# Mutations in a minibinder against the MPN domain of CD630_11440

The target is the MPN domain of UPF0758 protein CD630_11440 from Clostridioides difficile.

Target sequence: KIMNPWDIQRYYMDSLRYLKKEVFKAVLLNTKNEIISDVDVSIGTLSSSLVHPREVFKEAIRRSASKIIVMHNHPSGSVEPSREDKNITSRLIKCGEIIGIEIIDHIIIGDGLYFSFKENMII

Starting binder sequence: STELTDEEFEQVKQAMERAAEVDPAMASAFNALFGDGPYDPDAEPPPDDPGAEYRALLASLRRRKNQ

All structures and effects on binding described here come from computational prediction, not from experiment.

## The central helix and its neighbors

Trial 1 makes L33S in the binder's second helix, where Leu33 packs against target Phe57 and Ile99 and hydrogen-bonds through its backbone to target Lys58. The variant is predicted to underperform the running best, here the starting design, and is dropped. Ser33 only grazes these residues, and binder Phe34 loses contact with target Lys58. A small polar side chain probably leaves this hydrophobic patch poorly covered.

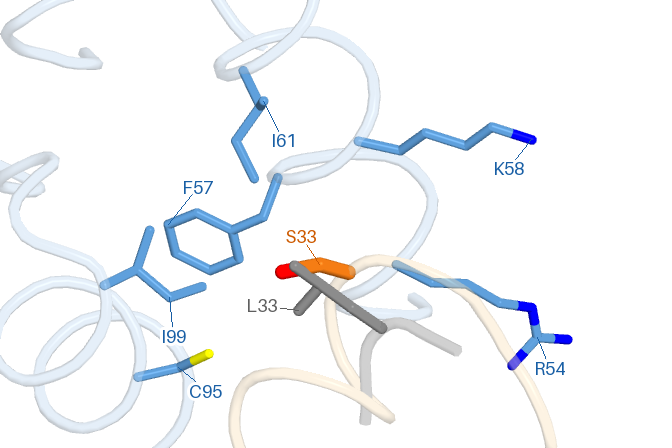
L33S near target Phe57, Lys58 and Ile99, with the old side chain in gray, the new one in orange and target residues in blue. Throughout, dashed lines are the polar contacts of just the one model drawn; a bond that most other predictions lack is treated as absent in the text.

Trial 2 combines D6Q, V12W and N66H. Binder Asp6 forms a salt bridge with target Arg62, Val12 packs against target Ile61, and Asn66 touches target Asn30 and hydrogen-bonds to the backbone of Ser64. Once these mutations are introduced, the binder is predicted to bind far more weakly, and they are discarded. No reliable binding position emerges. The lost charge or the bulk of tryptophan could be responsible, but the trial cannot separate them.

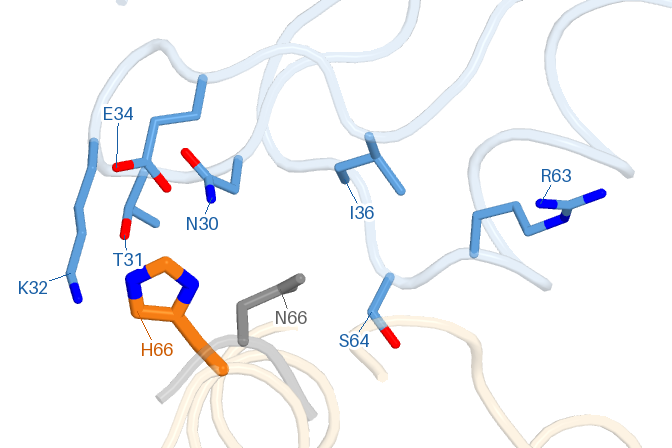
N66H, laid onto the earlier design's pose, near target Asn30, Ile36 and Ser64.

Trial 3 makes T2A, F9W and L33E. Binder Thr2 brushes target Ser64, Phe9 lies against target Ile61 and Arg62, and Leu33 covers target Phe57 and Ile99. With the binder so modified, its predicted affinity falls, and the set is rejected. The model cannot place this variant with confidence. A carboxylate would plausibly suit the hydrophobic patch poorly, although the other mutations may contribute.

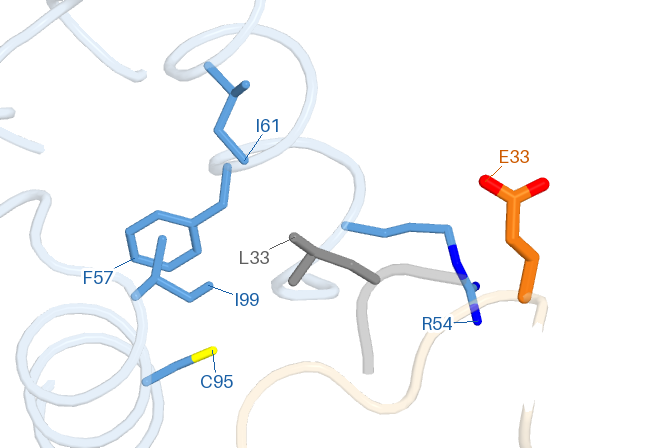
L33E, overlaid on the earlier design's pose, near target Phe57, Ile61 and Ile99.

Trial 4 introduces L33I, D36G and L58Y. Binder Leu33 sits on target Phe57 and Ile99, Asp36 has no lasting target contact, and Leu58, in the third helix, only skims target Ile99 and Gly100. The prediction is an improvement on the running best, and all three mutations are carried forward.

Ile33 keeps the hydrophobic contacts and also packs against target Lys58 and Cys95, while Gly36 stays clear of the target. Tyr58 packs against target Ile61, Ser64 and Ile101 and hydrogen-bonds to the backbone of Ala60 and Ala65, although binder Arg62 gives up its bonds to the target backbone. The ring seems to fill space that leucine left empty, but no mutation is tested alone.

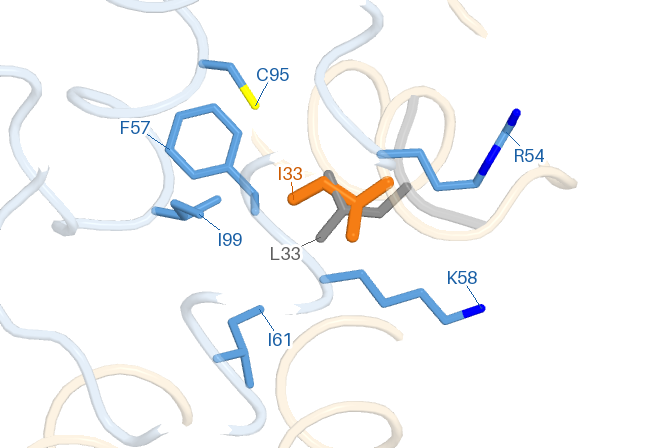
L33I among target Phe57, Lys58, Cys95 and Ile99.

## Contacts across the three helices

Trial 5 combines Y54W, K65T and N66I. Binder Tyr54 packs against target Ile99 and hydrogen-bonds to its backbone, Lys65 rests on target Ser64, and Asn66 contacts target Asn30 and the Ser64 backbone. Were the binder to take on these mutations, the expected result would be a large loss of binding, so they are set aside. The modelled arrangement is too uncertain to give contacts. Removing the tyrosine hydroxyl is one possible cause, and placing two β-branched residues at the helix end is another.

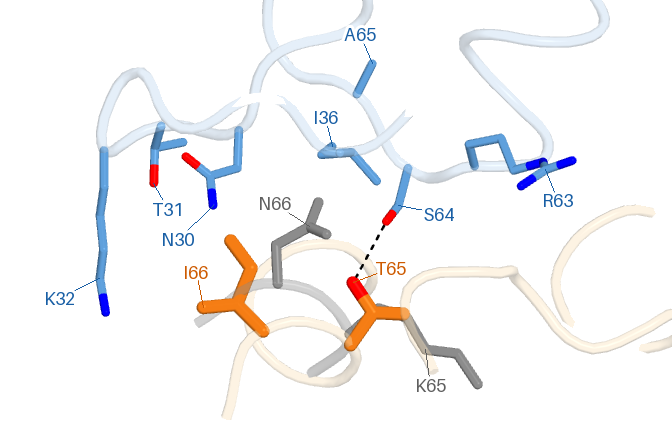
N66I and K65T near target Asn30, Arg63 and Ser64.

Trial 6 makes A29F in the second helix, where binder Ala29 packs against target Ile98. The variant is predicted to underperform the running best by a wide margin and is not kept. Phe29 reaches target Pro53, Phe57, Cys95 and Ile99, but binder Thr2, Val12 and Ala32 lose contacts with target Ile36, Ile61 and His52, respectively. The ring may be too large for this space, gaining local packing at the expense of the wider fit.

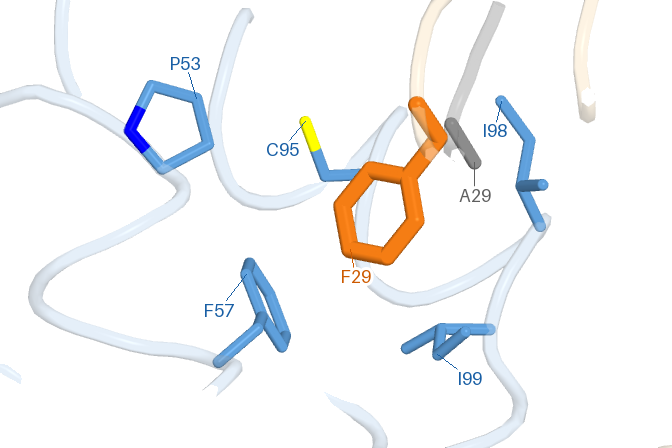
A29F among target Pro53, Phe57, Cys95, Ile98 and Ile99.

Trial 7 makes L4A, T5Q and Y58L. Binder Leu4 packs against target Ile61 and Arg62, with backbone hydrogen bonds to the latter, and Thr5 grazes the same arginine. Tyr58 lies against target Ile61, Ser64 and Ile101 and bonds to the nearby backbone. Once these mutations are in place, the binder becomes much weaker in the prediction, and the running best stands. No dependable complex is obtained. Shrinking two side chains that both cover target Ile61 is a plausible cause, though their shares are unknown.

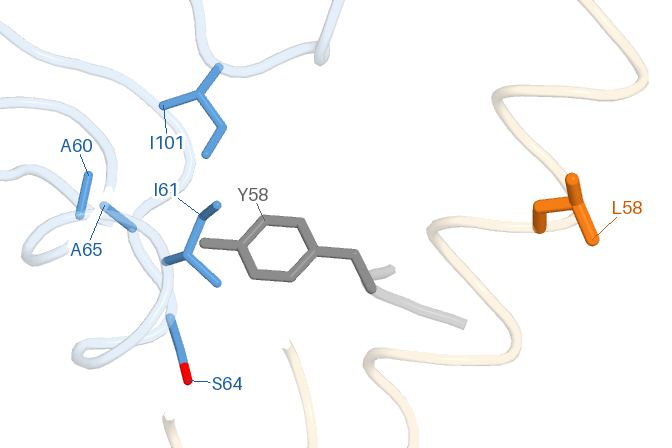
Y58L, laid onto the earlier design's pose, near target Ile61, Ser64 and Ile101.

Trial 8 makes F9Q in the first helix, where binder Phe9 packs against target Lys58, Ile61 and Arg62. The computed affinity falls sharply, and phenylalanine is retained. Gln9 makes only marginal contact with target Arg62, the binder shifts, and the Asp6 salt bridge breaks. The ring probably anchors this region by lying on the isoleucine and the aliphatic stems of the two basic residues.

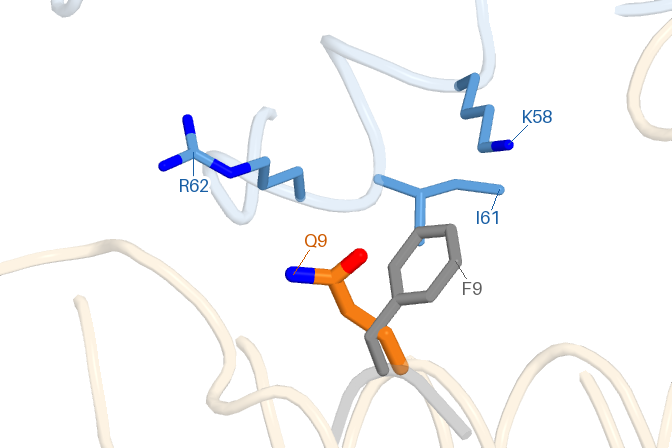
F9Q beside target Lys58, Ile61 and Arg62.

## The end of the second helix and the adjoining surface

Trial 9 makes G35L, replacing a binder glycine that has no persistent target contact. The result is a predicted improvement, and this variant becomes the running best. Leu35 itself only brushes target Arg54, but the backbones of binder Ile33 and Phe34 now hydrogen-bond to that arginine. A few contacts are lost, including that of Ile33 with target Cys95. The benefit may be indirect, with leucine steadying the helix end where glycine left it flexible.

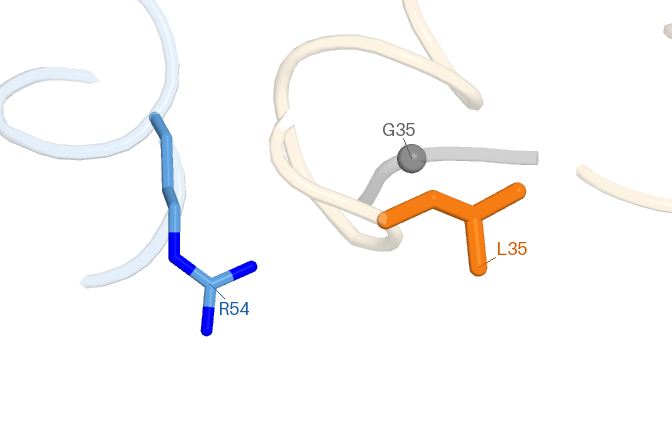
G35L beside target Arg54.

Trial 10 combines I33L, G37D and P38F. Binder Ile33 packs against target Phe57, Lys58 and Ile99 and bonds through its backbone to Arg54. In the following loop, the Gly37 backbone bonds to target His52, and Pro38 makes no stable contact. Were the binder to adopt this set, binding would be expected to stay about the same, so it is not carried forward. Leu33 still covers target Phe57 and Ile99, Asp37 preserves the backbone bond, and Phe38 only grazes target His52. Either aliphatic isomer appears adequate at position 33.

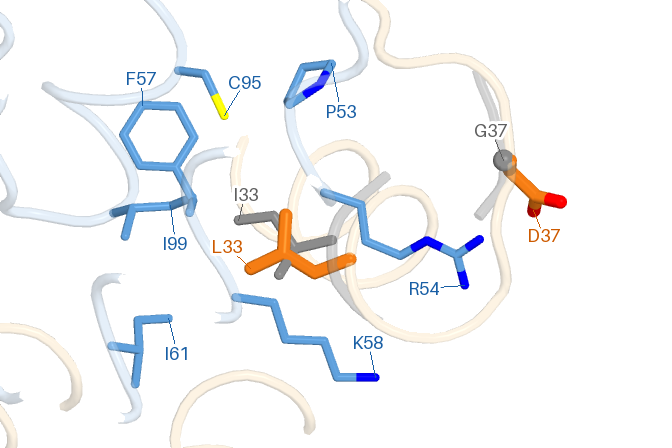
I33L and G37D near target Arg54, Phe57 and Ile99.

Trial 11 makes T2I, A29V and Y58F. Binder Thr2 packs against target Ile36 and hydrogen-bonds to Arg63 and Ser64, and Ala29 now lightly touches target Cys95, Ile98 and Ile99. Tyr58 packs around target Ile61 and bonds to the Ala60 and Ala65 backbone. The variant is predicted to roughly match the running best, which is retained.

Ile2 keeps only the backbone bond to target Ser64. Val29 packs against its three neighbors, apparently fitting where phenylalanine did not. Phe58 preserves the ring's packing without the hydrogen bonds, suggesting that the ring matters more than the hydroxyl. However, binder Arg62 regains bonds to target Ala65 and Gly100, which may compensate.

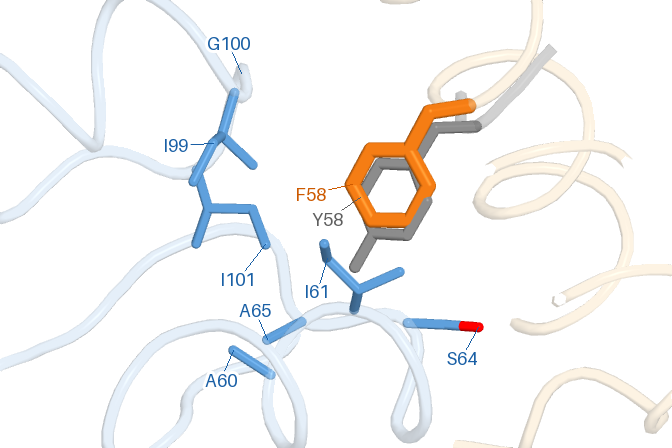
Y58F among target Ala60, Ile61, Ser64, Ala65 and Ile101.

## The edges of the interface

Trial 12 makes N66Q near the binder's C-terminus, where Asn66 now only skims target Asn30, Lys32 and Ser64. Once glutamine is introduced, the binder is predicted to be neither tighter nor weaker, and the mutation is left out. Gln66 hydrogen-bonds to target Thr31, but a bond at the periphery probably gains little over one to water.

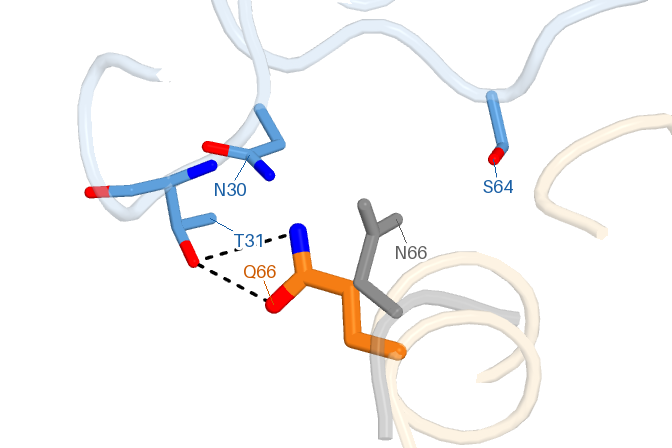
N66Q near target Asn30, Thr31 and Ser64.

Trial 13 makes T2F. Binder Thr2 packs against target Ile36, bonds to the Arg63 backbone, and uses its own backbone to bond to Ser64. The modelled affinity holds steady, and threonine stays. Phe2 keeps the Ile36 and Ser64 contacts and loses the Arg63 bond, so the identity of this side chain seems to matter little.

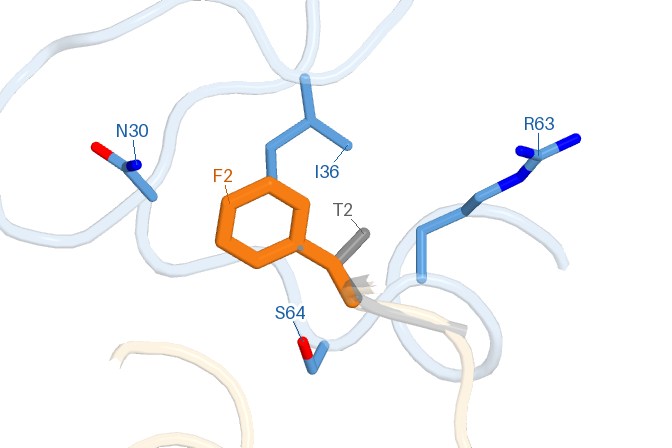
T2F near target Ile36, Arg63 and Ser64.

Trial 14 makes L4M, where binder Leu4 packs against target Ile61, Arg62 and Ser64 and forms backbone hydrogen bonds with Arg62. The prediction shows essentially no change from the running best, which stands. Met4 packs only against target Arg62 but keeps the bond between the two backbones. That bond and a sizeable nonpolar side chain may be enough here.

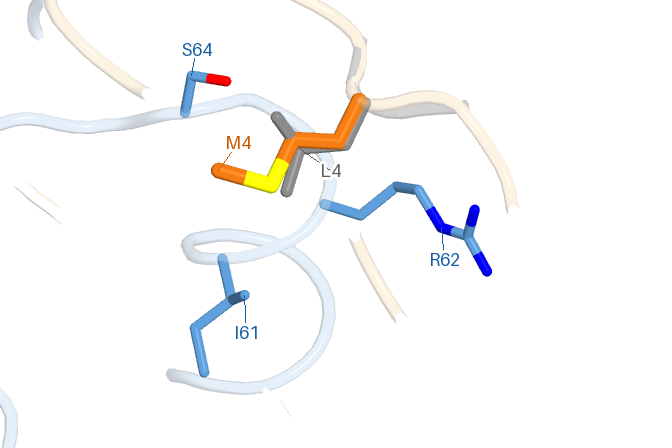
L4M beside target Ile61, Arg62 and Ser64.

Trial 15 combines E3D, P41A and Y54I. Binder Glu3 rests on target Arg62, Pro41 grazes target Arg91 and Lys94, and Tyr54 packs against target Ile99 and bonds to its backbone. Were these mutations adopted, the model expects a severe loss of binding, and they are rejected. Asp3 gains a salt bridge with target Arg63, but Ala41 has no lasting contact and Ile54 scarcely reaches target Ile99. Losing Tyr54 is the likeliest cause, consistent with trial 5, although neither trial isolates it.

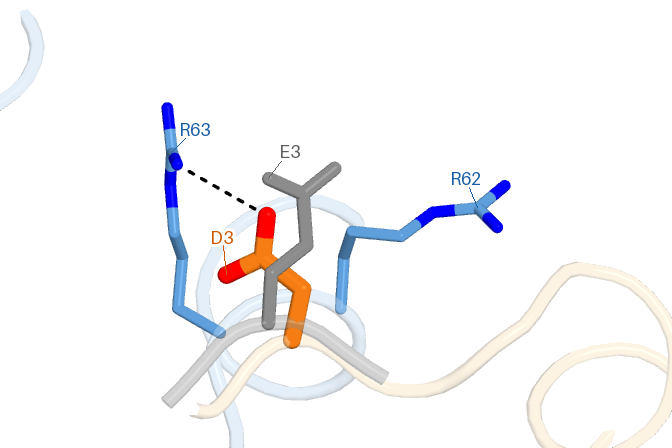
E3D beside target Arg62 and Arg63.

Trial 16 makes N66H alone, replacing the light contacts of binder Asn66 with target Asn30, Lys32 and Ser64. The variant is predicted to be about level with the running best and is not adopted. His66 packs against target Asn30 and Ile36 and hydrogen-bonds to Ser64, while binder Thr2 and Leu4 lose nearby contacts, perhaps cancelling the gain. This tolerance points toward D6Q or V12W as the problem in trial 2, though the background differs.

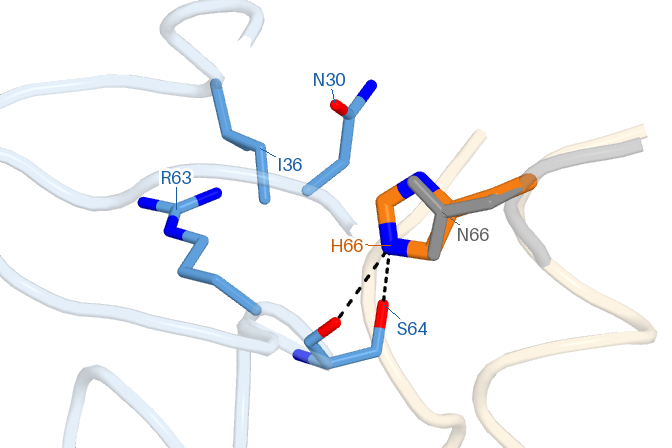
N66H near target Asn30, Ile36, Arg63 and Ser64.

Trial 17 makes A25F, G37L and Y39W. Binder Ala25 packs against target Ile98, the Gly37 backbone bonds to target His52, and Tyr39 packs against target Pro53 and Cys95 and bonds to the Cys95 backbone. Once all three are introduced, the binder becomes far weaker in the model, and the set is discarded. The new residues keep these contacts except for the Cys95 hydrogen bond. That loss, or strain from added bulk, may contribute, but the contacts do not readily explain so large a drop.

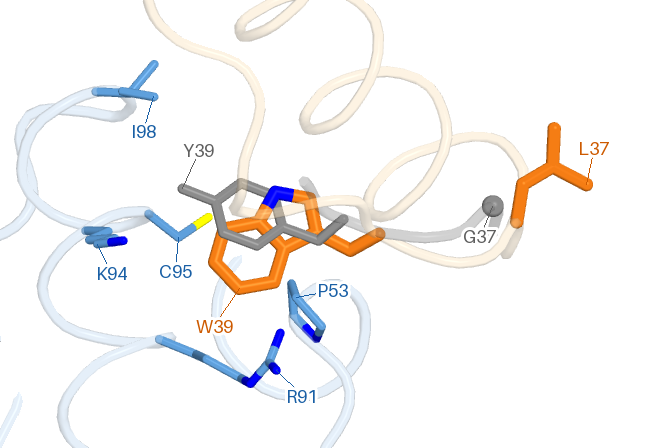
Y39W and G37L near target Pro53, Cys95 and Ile98.

## What the target favors

The best design overall comes from trial 9 and carries L33I, G35L, D36G and L58Y. It is predicted to bind far better than the starting design, with a confidently modelled interface.

Final binder sequence: STELTDEEFEQVKQAMERAAEVDPAMASAFNAIFLGGPYDPDAEPPPDDPGAEYRALYASLRRRKNQ

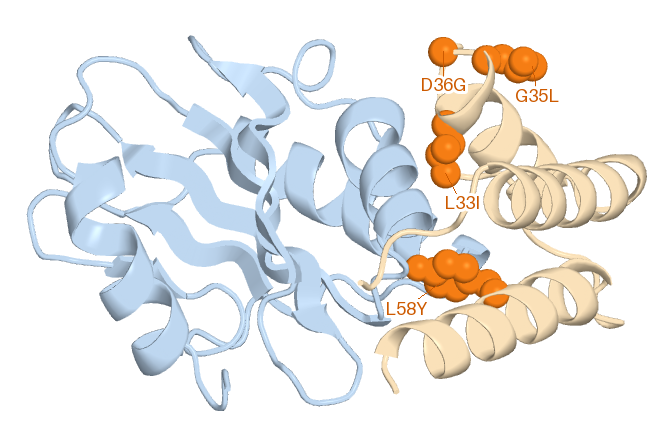
The final complex, with the target in pale blue, the binder in pale orange and the side chains that differ from the start as orange spheres.

The predictions favor hydrophobic coverage of two neighboring target patches. Around target Ile61, they favor phenylalanine at binder position 9, leucine or methionine at 4, and an aromatic ring at 58. Over target Phe57, Ile98 and Ile99, they favor isoleucine or leucine at binder position 33, a small residue such as alanine or valine at 29, and probably tyrosine at 54.

At the margins, leucine is preferred to glycine at binder position 35, apparently helping the backbone engage target Arg54. The Asp6 salt bridge to target Arg62 and the Tyr39 bond to target Cys95 seem worth preserving, though neither is tested alone. Binder positions 2 and 66 tolerate several side chains without predicted gain.

The predictions disfavor polar replacements at binder positions 9 and 33 and a bulky ring at 29. They also argue against adding local contacts at the cost of the fit across both patches.